User: The target is a VOC domain-containing protein: MAKFVLNSMLLGSTDAERLKAWYRDGFHAEVDGYGNLNLGGFGLVIEQRDDVTTKTVEPGRHIVNFEVEDIEAAAAHLRTLDVDWLVHPEDRGVGWFATLIDPDGNYVQLIQMKPEYFANL
The starting antibody Fv, VH and VL, is: VH: EVQLVESGAEVKKPGSSVKVSCKASGDSFRRYTFSWVRQAPGQGLEWMGGIVPILGTANYAQKFQGRVTITADESTSTAYMELSSLRSEDTAVYYCARYDEGPFLPPKEGTDREVWGQGTTVTVSS VL: QSALTQPASVSGSLGQSVTISCTGSSSNIGGGWPVSWYQQHPGKAPNLMIYDSIRSSGVSNRFSGSKSGNTASLTISGLQAEDEADYYCSSTDIDSKRVFGGGTKLTVL
Where do they meet?

Reply: The site centres on a target loop running from V87 to V94. CDR-H3 reaches across it to strand residues F97, T99, Y107, Q109 and M113. The other heavy-chain loops meet a helix carrying Y117 and N120, while the light chain touches E90 and D91. Antibody residues carry H: or L:, target residues have no prefix, and numbering is sequential along each chain. All structures and binding effects here are computed, not measured, and may be mistaken.

User: What does H:P103F do to the starting design?

Reply: It is predicted to be very harmful. H:P103 in CDR-H3 rests against V94, and its backbone hydrogen-bonds to R92. With phenylalanine there is no reliable model of the complex, so the contacts cannot tell us why.

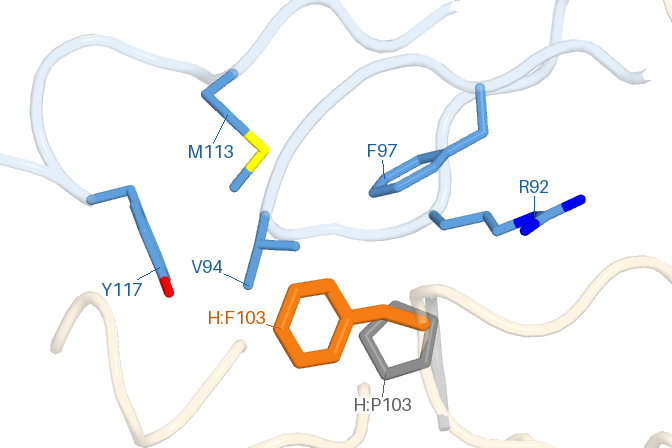
H:P103F near R92, V94 and F97, with the old side chain gray, the new one orange and target residues blue. In every panel, a dashed line is a polar contact in that particular model; the discussion ignores those that don't recur across predictions.

User: What about H:P107Q/L:G32T/L:Y51K?

Reply: This design is also predicted to be very harmful. Originally H:P107 sits against V87, L:G32 grazes H88, and the framework residue L:Y51 touches and hydrogen-bonds to E90. The variant's placement is uncertain, and no single substitution can be blamed.

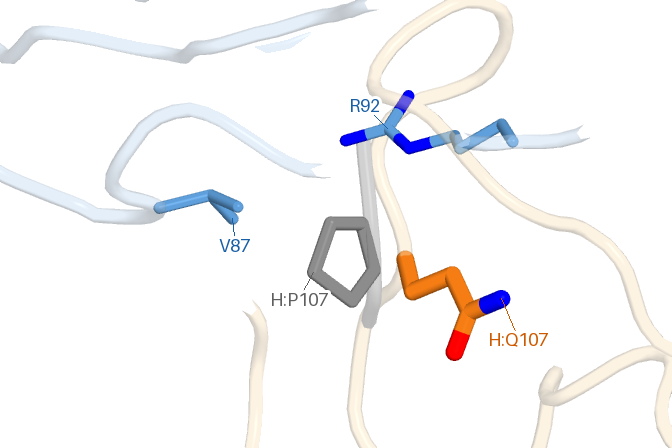
H:P107Q laid onto the earlier design's pose, beside V87 and R92.

User: And H:R30G/H:I54T?

Reply: The prediction is a strongly harmful effect. H:R30 in CDR-H1 hydrogen-bonds to the N120 backbone, and H:I54 in CDR-H2 lies against Y117 and N120. Smaller side chains might loosen this patch, but the variant has no dependable pose to confirm that.

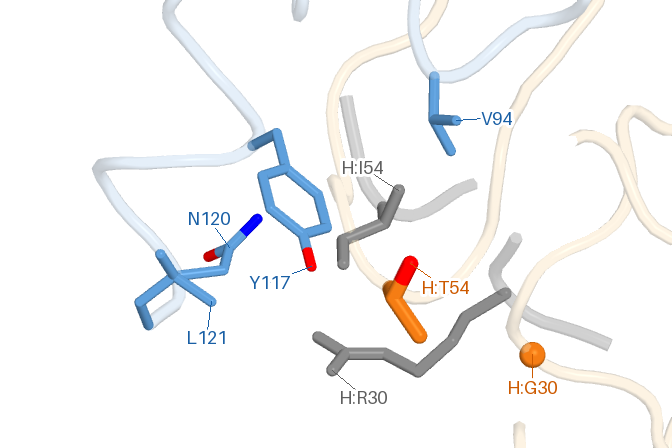
H:R30G/H:I54T near Y117, N120 and L121.

User: How does H:V52Y/H:I54L fare?

Reply: It is predicted to be severely harmful. H:V52 lies against G93, where a tyrosine ring may not fit, and leucine changes the branching beside Y117 and N120. Both explanations are guesses, since the modelled antibody finds no clear position.

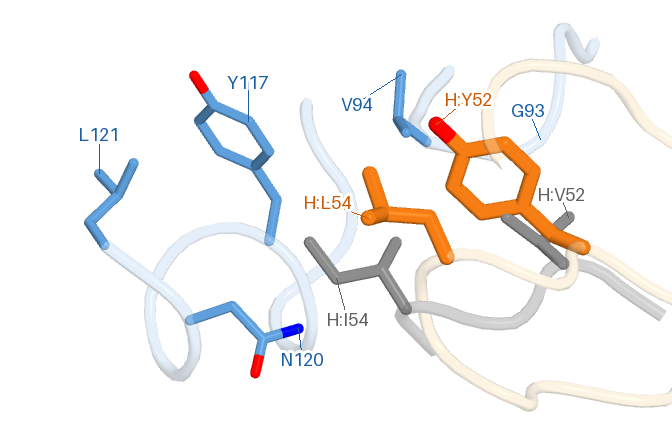
H:V52Y/H:I54L near G93, Y117 and N120.

User: What happens with L:I94N?

Reply: This is predicted to be harmless, with no gain. Neither residue at this CDR-L3 position holds a steady target contact, although nearby L:S96 loses its packing against D91. The starting design remains the running best.

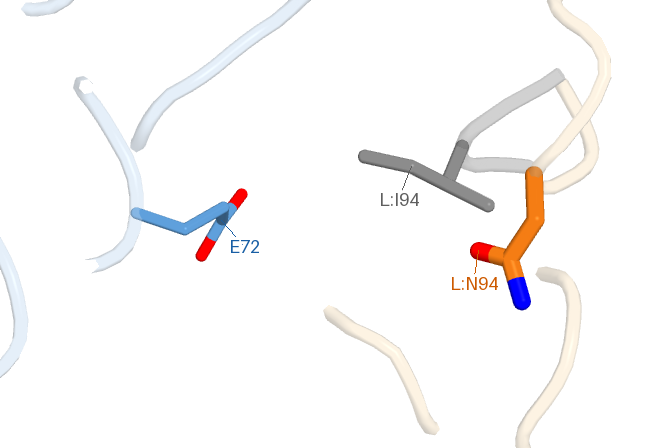
L:I94N with the target's E72.

User: And H:L55F?

Reply: A very harmful change, according to the prediction. H:L55 fits against K114, E116 and Y117. Phenylalanine is hydrophobic too, but its rigid ring may be the wrong shape here. No trustworthy pose is available to check.

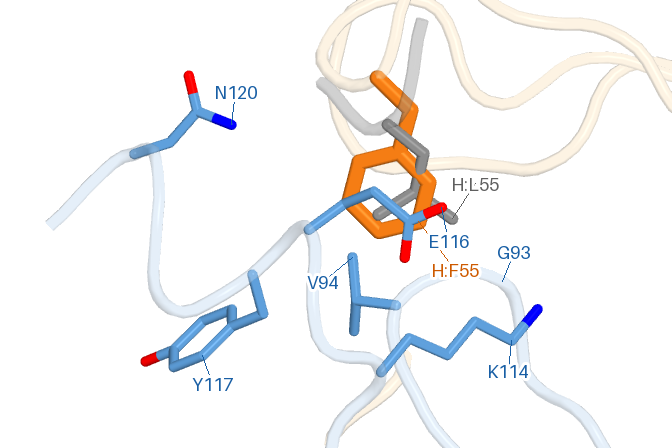
H:L55F among K114, E116 and Y117.

User: What does L:P34A do?

Reply: It is predicted to be helpful, and this design becomes the running best. The CDR-L1 proline lies against E90, whereas alanine touches H88 and forms a backbone-to-backbone hydrogen bond with P89. Proline has no amide hydrogen to donate, so supplying one plausibly explains the gain. L:W33 also reaches E72, and L:Y51 and L:D52 reach V87, while the heavy chain gives up some contact with Y117 and N120.

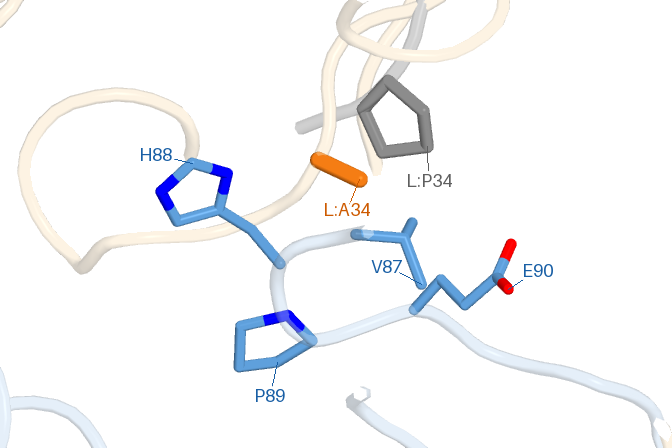
L:P34A beside H88, P89 and E90.

User: With that carried forward, what about H:I54T/H:F104L/L:I94L?

Reply: Together they are predicted to be very harmful. In the running best, H:F104 nestles against F97, I111 and M113, the H:I54 backbone bonds to N120, and L:I94 has no steady partner. Leucine may fill the H:F104 site poorly, but the variant cannot be placed reliably, and H:I54T also appears in an earlier harmful design.

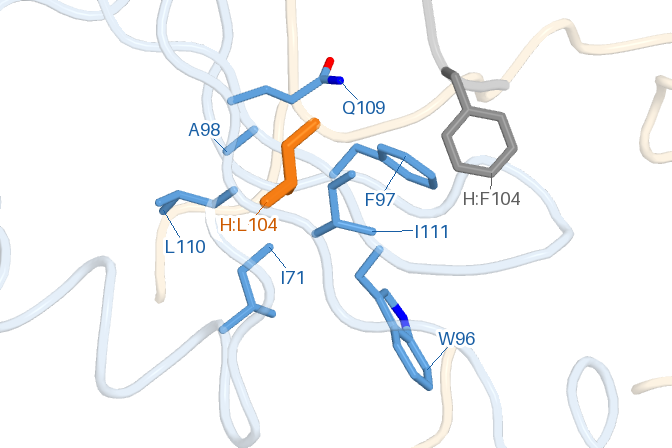
H:F104L laid onto the earlier design's pose, near F97, Q109 and I111.

User: And H:P103F/L:I94R?

Reply: This pair is predicted to be helpful and joins L:P34A in the running best. L:R94 forms a salt bridge with E72, its long, positive side chain reaching an acid that isoleucine leaves alone. H:F103 keeps the V94 contact but loses the backbone bond to R92, and H:T57 now touches E116. The salt bridge is an appealing explanation, given how badly H:P103F fares alone. However, the background now includes L:P34A, so neither substitution's share is isolated.

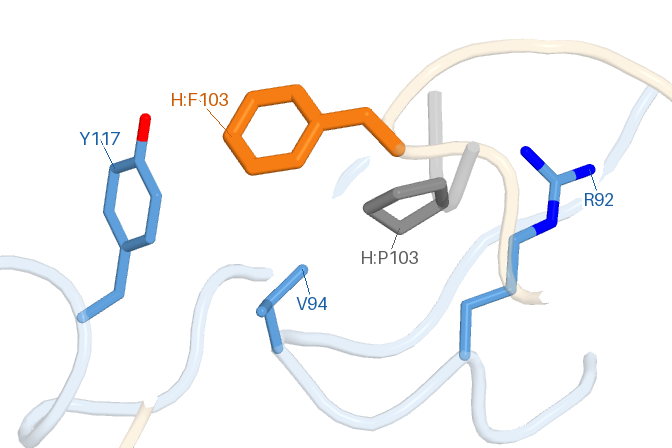
H:P103F near R92, V94 and Y117.

User: What about H:L105D/H:P106Y?

Reply: The pair is predicted to be harmless, and the running best stays. H:D105 keeps the bond to R92, which uses its backbone. H:Y106 still touches I63 and Y107 but trades T99 for G60. Elsewhere, H:P107 gains L86 and T99 while L:Y51 lets go of E90, so gains and losses may cancel.

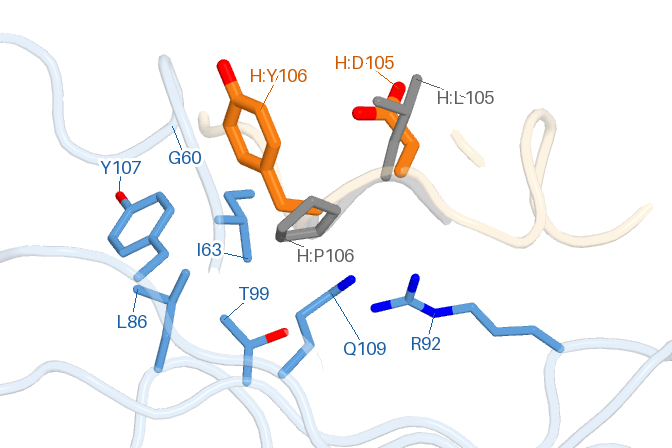
H:L105D/H:P106Y near G60, I63, R92 and Y107.

User: And H:L105S alone?

Reply: Harmless is again the prediction, and it is not kept at this point. Serine preserves the backbone bond to R92, H:F104 gains one as well, and L:D52 leaves V87. Since leucine, aspartate and serine all make this bond, the side chain seems to matter little.

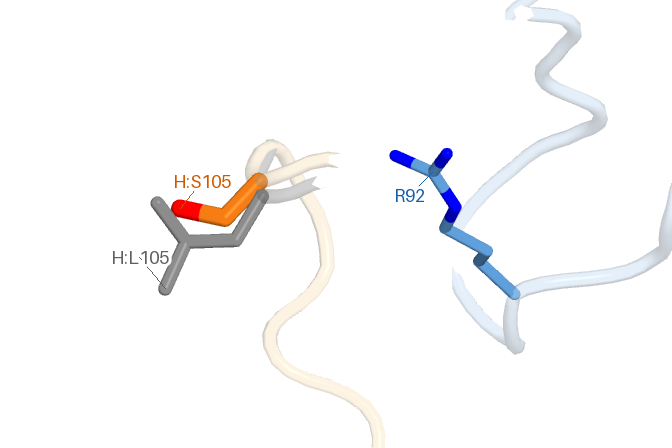
H:L105S beside R92.

User: How does H:V52K/H:F103Y/L:G32L compare?

Reply: It is predicted to be very harmful. H:K52 still touches G93 and gains a salt bridge with D91, but sits near the positive K114. H:Y103 keeps V94 and adds a backbone bond to R92, while L:L32 rests on A75 and R79 where glycine only brushes the surface. Meanwhile H:E101 approaches the similarly negative D91, H:L55 loses Y117, and H:T57 loses E116. Repulsion and lost helix packing may outweigh the new bonds.

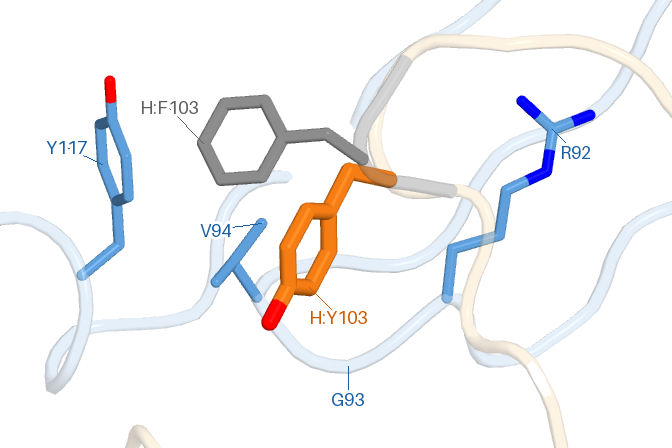
H:F103Y near R92, G93 and V94.

User: What does L:R98T change?

Reply: Very little: it is predicted to be harmless and is not carried forward. Neither side chain at this CDR-L3 position steadily engages the target, though H:Y99 picks up a contact with R92.

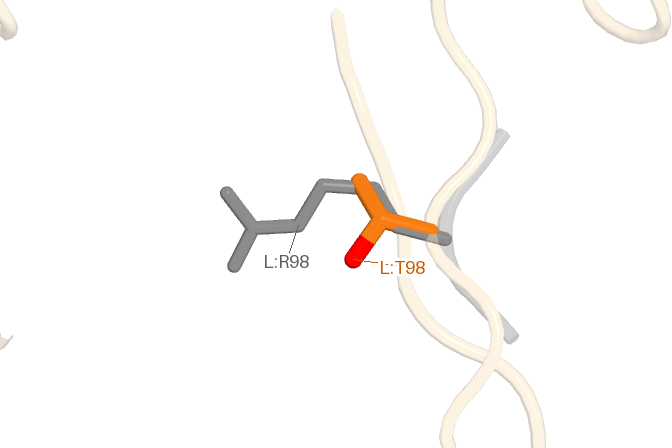
L:R98T, with no target residue close enough to be drawn.

User: And L:A34G?

Reply: This too is predicted to be harmless, and alanine stays. Glycine loses the packing against H88 but keeps the backbone bond with P89, while H:L55 gains K114. That supports the idea that the backbone amide matters more here than the methyl group.

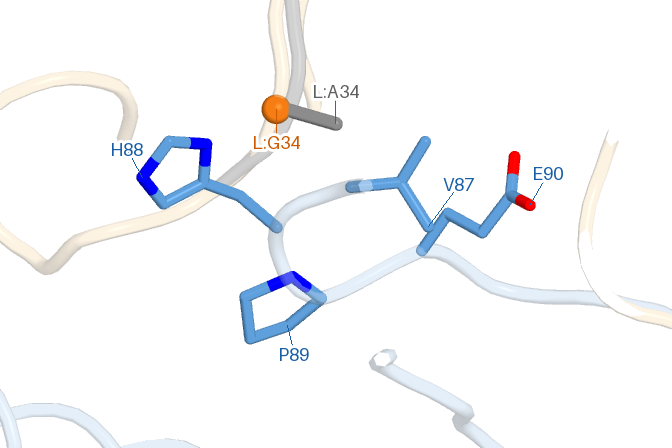
L:A34G beside H88 and P89.

User: What about H:F103Y/H:F104Y?

Reply: The two tyrosines are predicted to be harmful. H:Y103 adds F97 and a backbone bond to R92. H:Y104 keeps F97 and its backbone bond to Q109, but loses I111 and M113. A hydroxyl may suit that hydrophobic patch poorly, although contacts also shift elsewhere and neither substitution is tested alone.

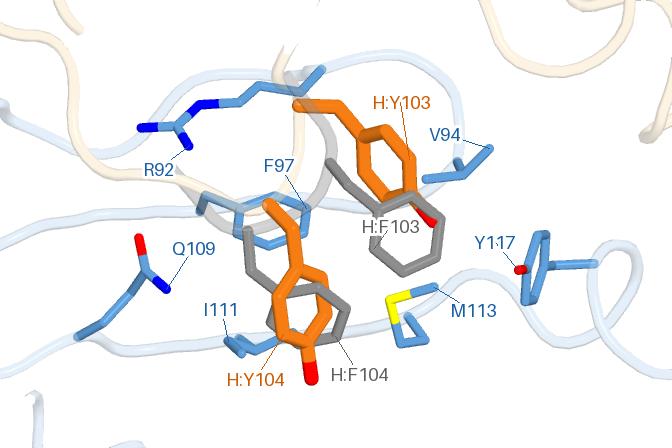
H:F103Y/H:F104Y near V94, F97, I111 and M113.

User: And L:S96N?

Reply: It is predicted to be harmful. In CDR-L3, L:S96 hydrogen-bonds to both D91 and the target's W96. Asparagine presses against both but bonds only to W96, suggesting that the small hydroxyl fits this polar spot better.

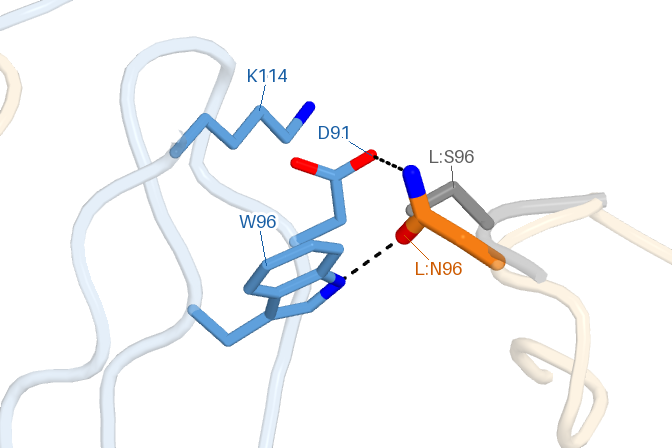
L:S96N near D91, W96 and K114.

User: What does H:L105S/L:Y51Q/L:D93G do?

Reply: The combination is predicted to be helpful and becomes the running best. H:S105 keeps the backbone bond to R92. L:Q51 still touches V87 and hydrogen-bonds to E90, without tyrosine's packing against that acid. L:G93 just brushes W96, where aspartate has no steady contact, and L:S96 loses its bond to W96. These contacts do not readily explain the gain. H:L105S alone is neutral, which points to the light-chain substitutions or to the combination.

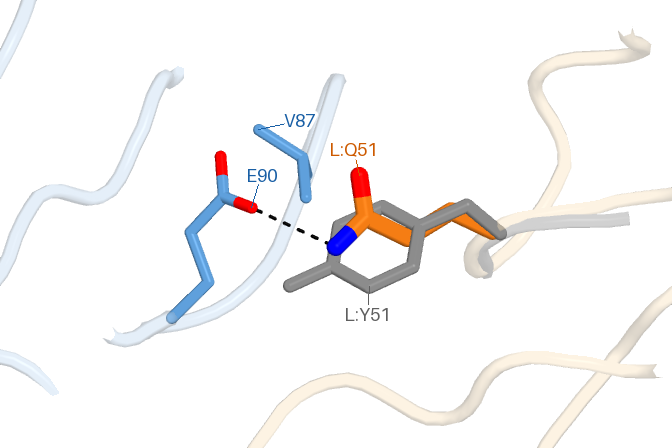
L:Y51Q beside V87 and E90.

User: Which design is best overall?

Reply: That last one, which is predicted to bind far better than the start and has a confidently modelled interface. It carries H:P103F/H:L105S/L:P34A/L:Y51Q/L:D93G/L:I94R, and its sequence is: VH: EVQLVESGAEVKKPGSSVKVSCKASGDSFRRYTFSWVRQAPGQGLEWMGGIVPILGTANYAQKFQGRVTITADESTSTAYMELSSLRSEDTAVYYCARYDEGFFSPPKEGTDREVWGQGTTVTVSS VL: QSALTQPASVSGSLGQSVTISCTGSSSNIGGGWAVSWYQQHPGKAPNLMIQDSIRSSGVSNRFSGSKSGNTASLTISGLQAEDEADYYCSSTGRDSKRVFGGGTKLTVL

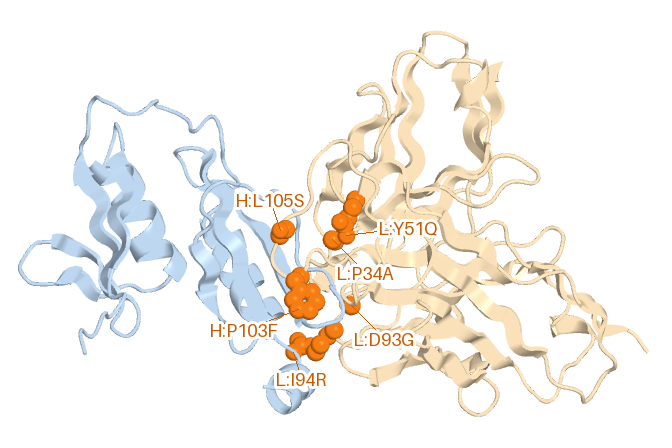
The whole final complex, with the target pale blue, the binder pale orange and side chains that differ from the start as orange spheres.

User: So what does this target want from a binder?

Reply: The predictions favor a hydrophobic CDR-H3 tip: H:F104 against F97 and M113, H:F103 against V94, H:P106 against I63, T99 and Y107, and H:P107 against V87. Backbone bonds from H:F104 to Q109 and from H:S105 to R92 accompany it, and the latter position accepts varied side chains. In CDR-H2, they favor keeping the aliphatic H:V52 by G93 and H:L55 by E116 and Y117.

In the light chain, they favor alanine or glycine at L:34 for the backbone bond with P89, next to the broadly packed L:W33. The target's acids take polar partners in the best design: L:R94 pairs with D70 and E72, L:Q51 bonds to E90, and the small L:S96 bonds to D91.

They disfavor proline at L:34, phenylalanine at H:55 and asparagine at L:96. Designs that replace H:V52, H:I54 or H:F104, or bring like charges together, also fare poorly, though that evidence comes from combined substitutions. Context matters as well: H:P103F belongs to the best design, yet on its own in the starting antibody it is predicted to be very harmful.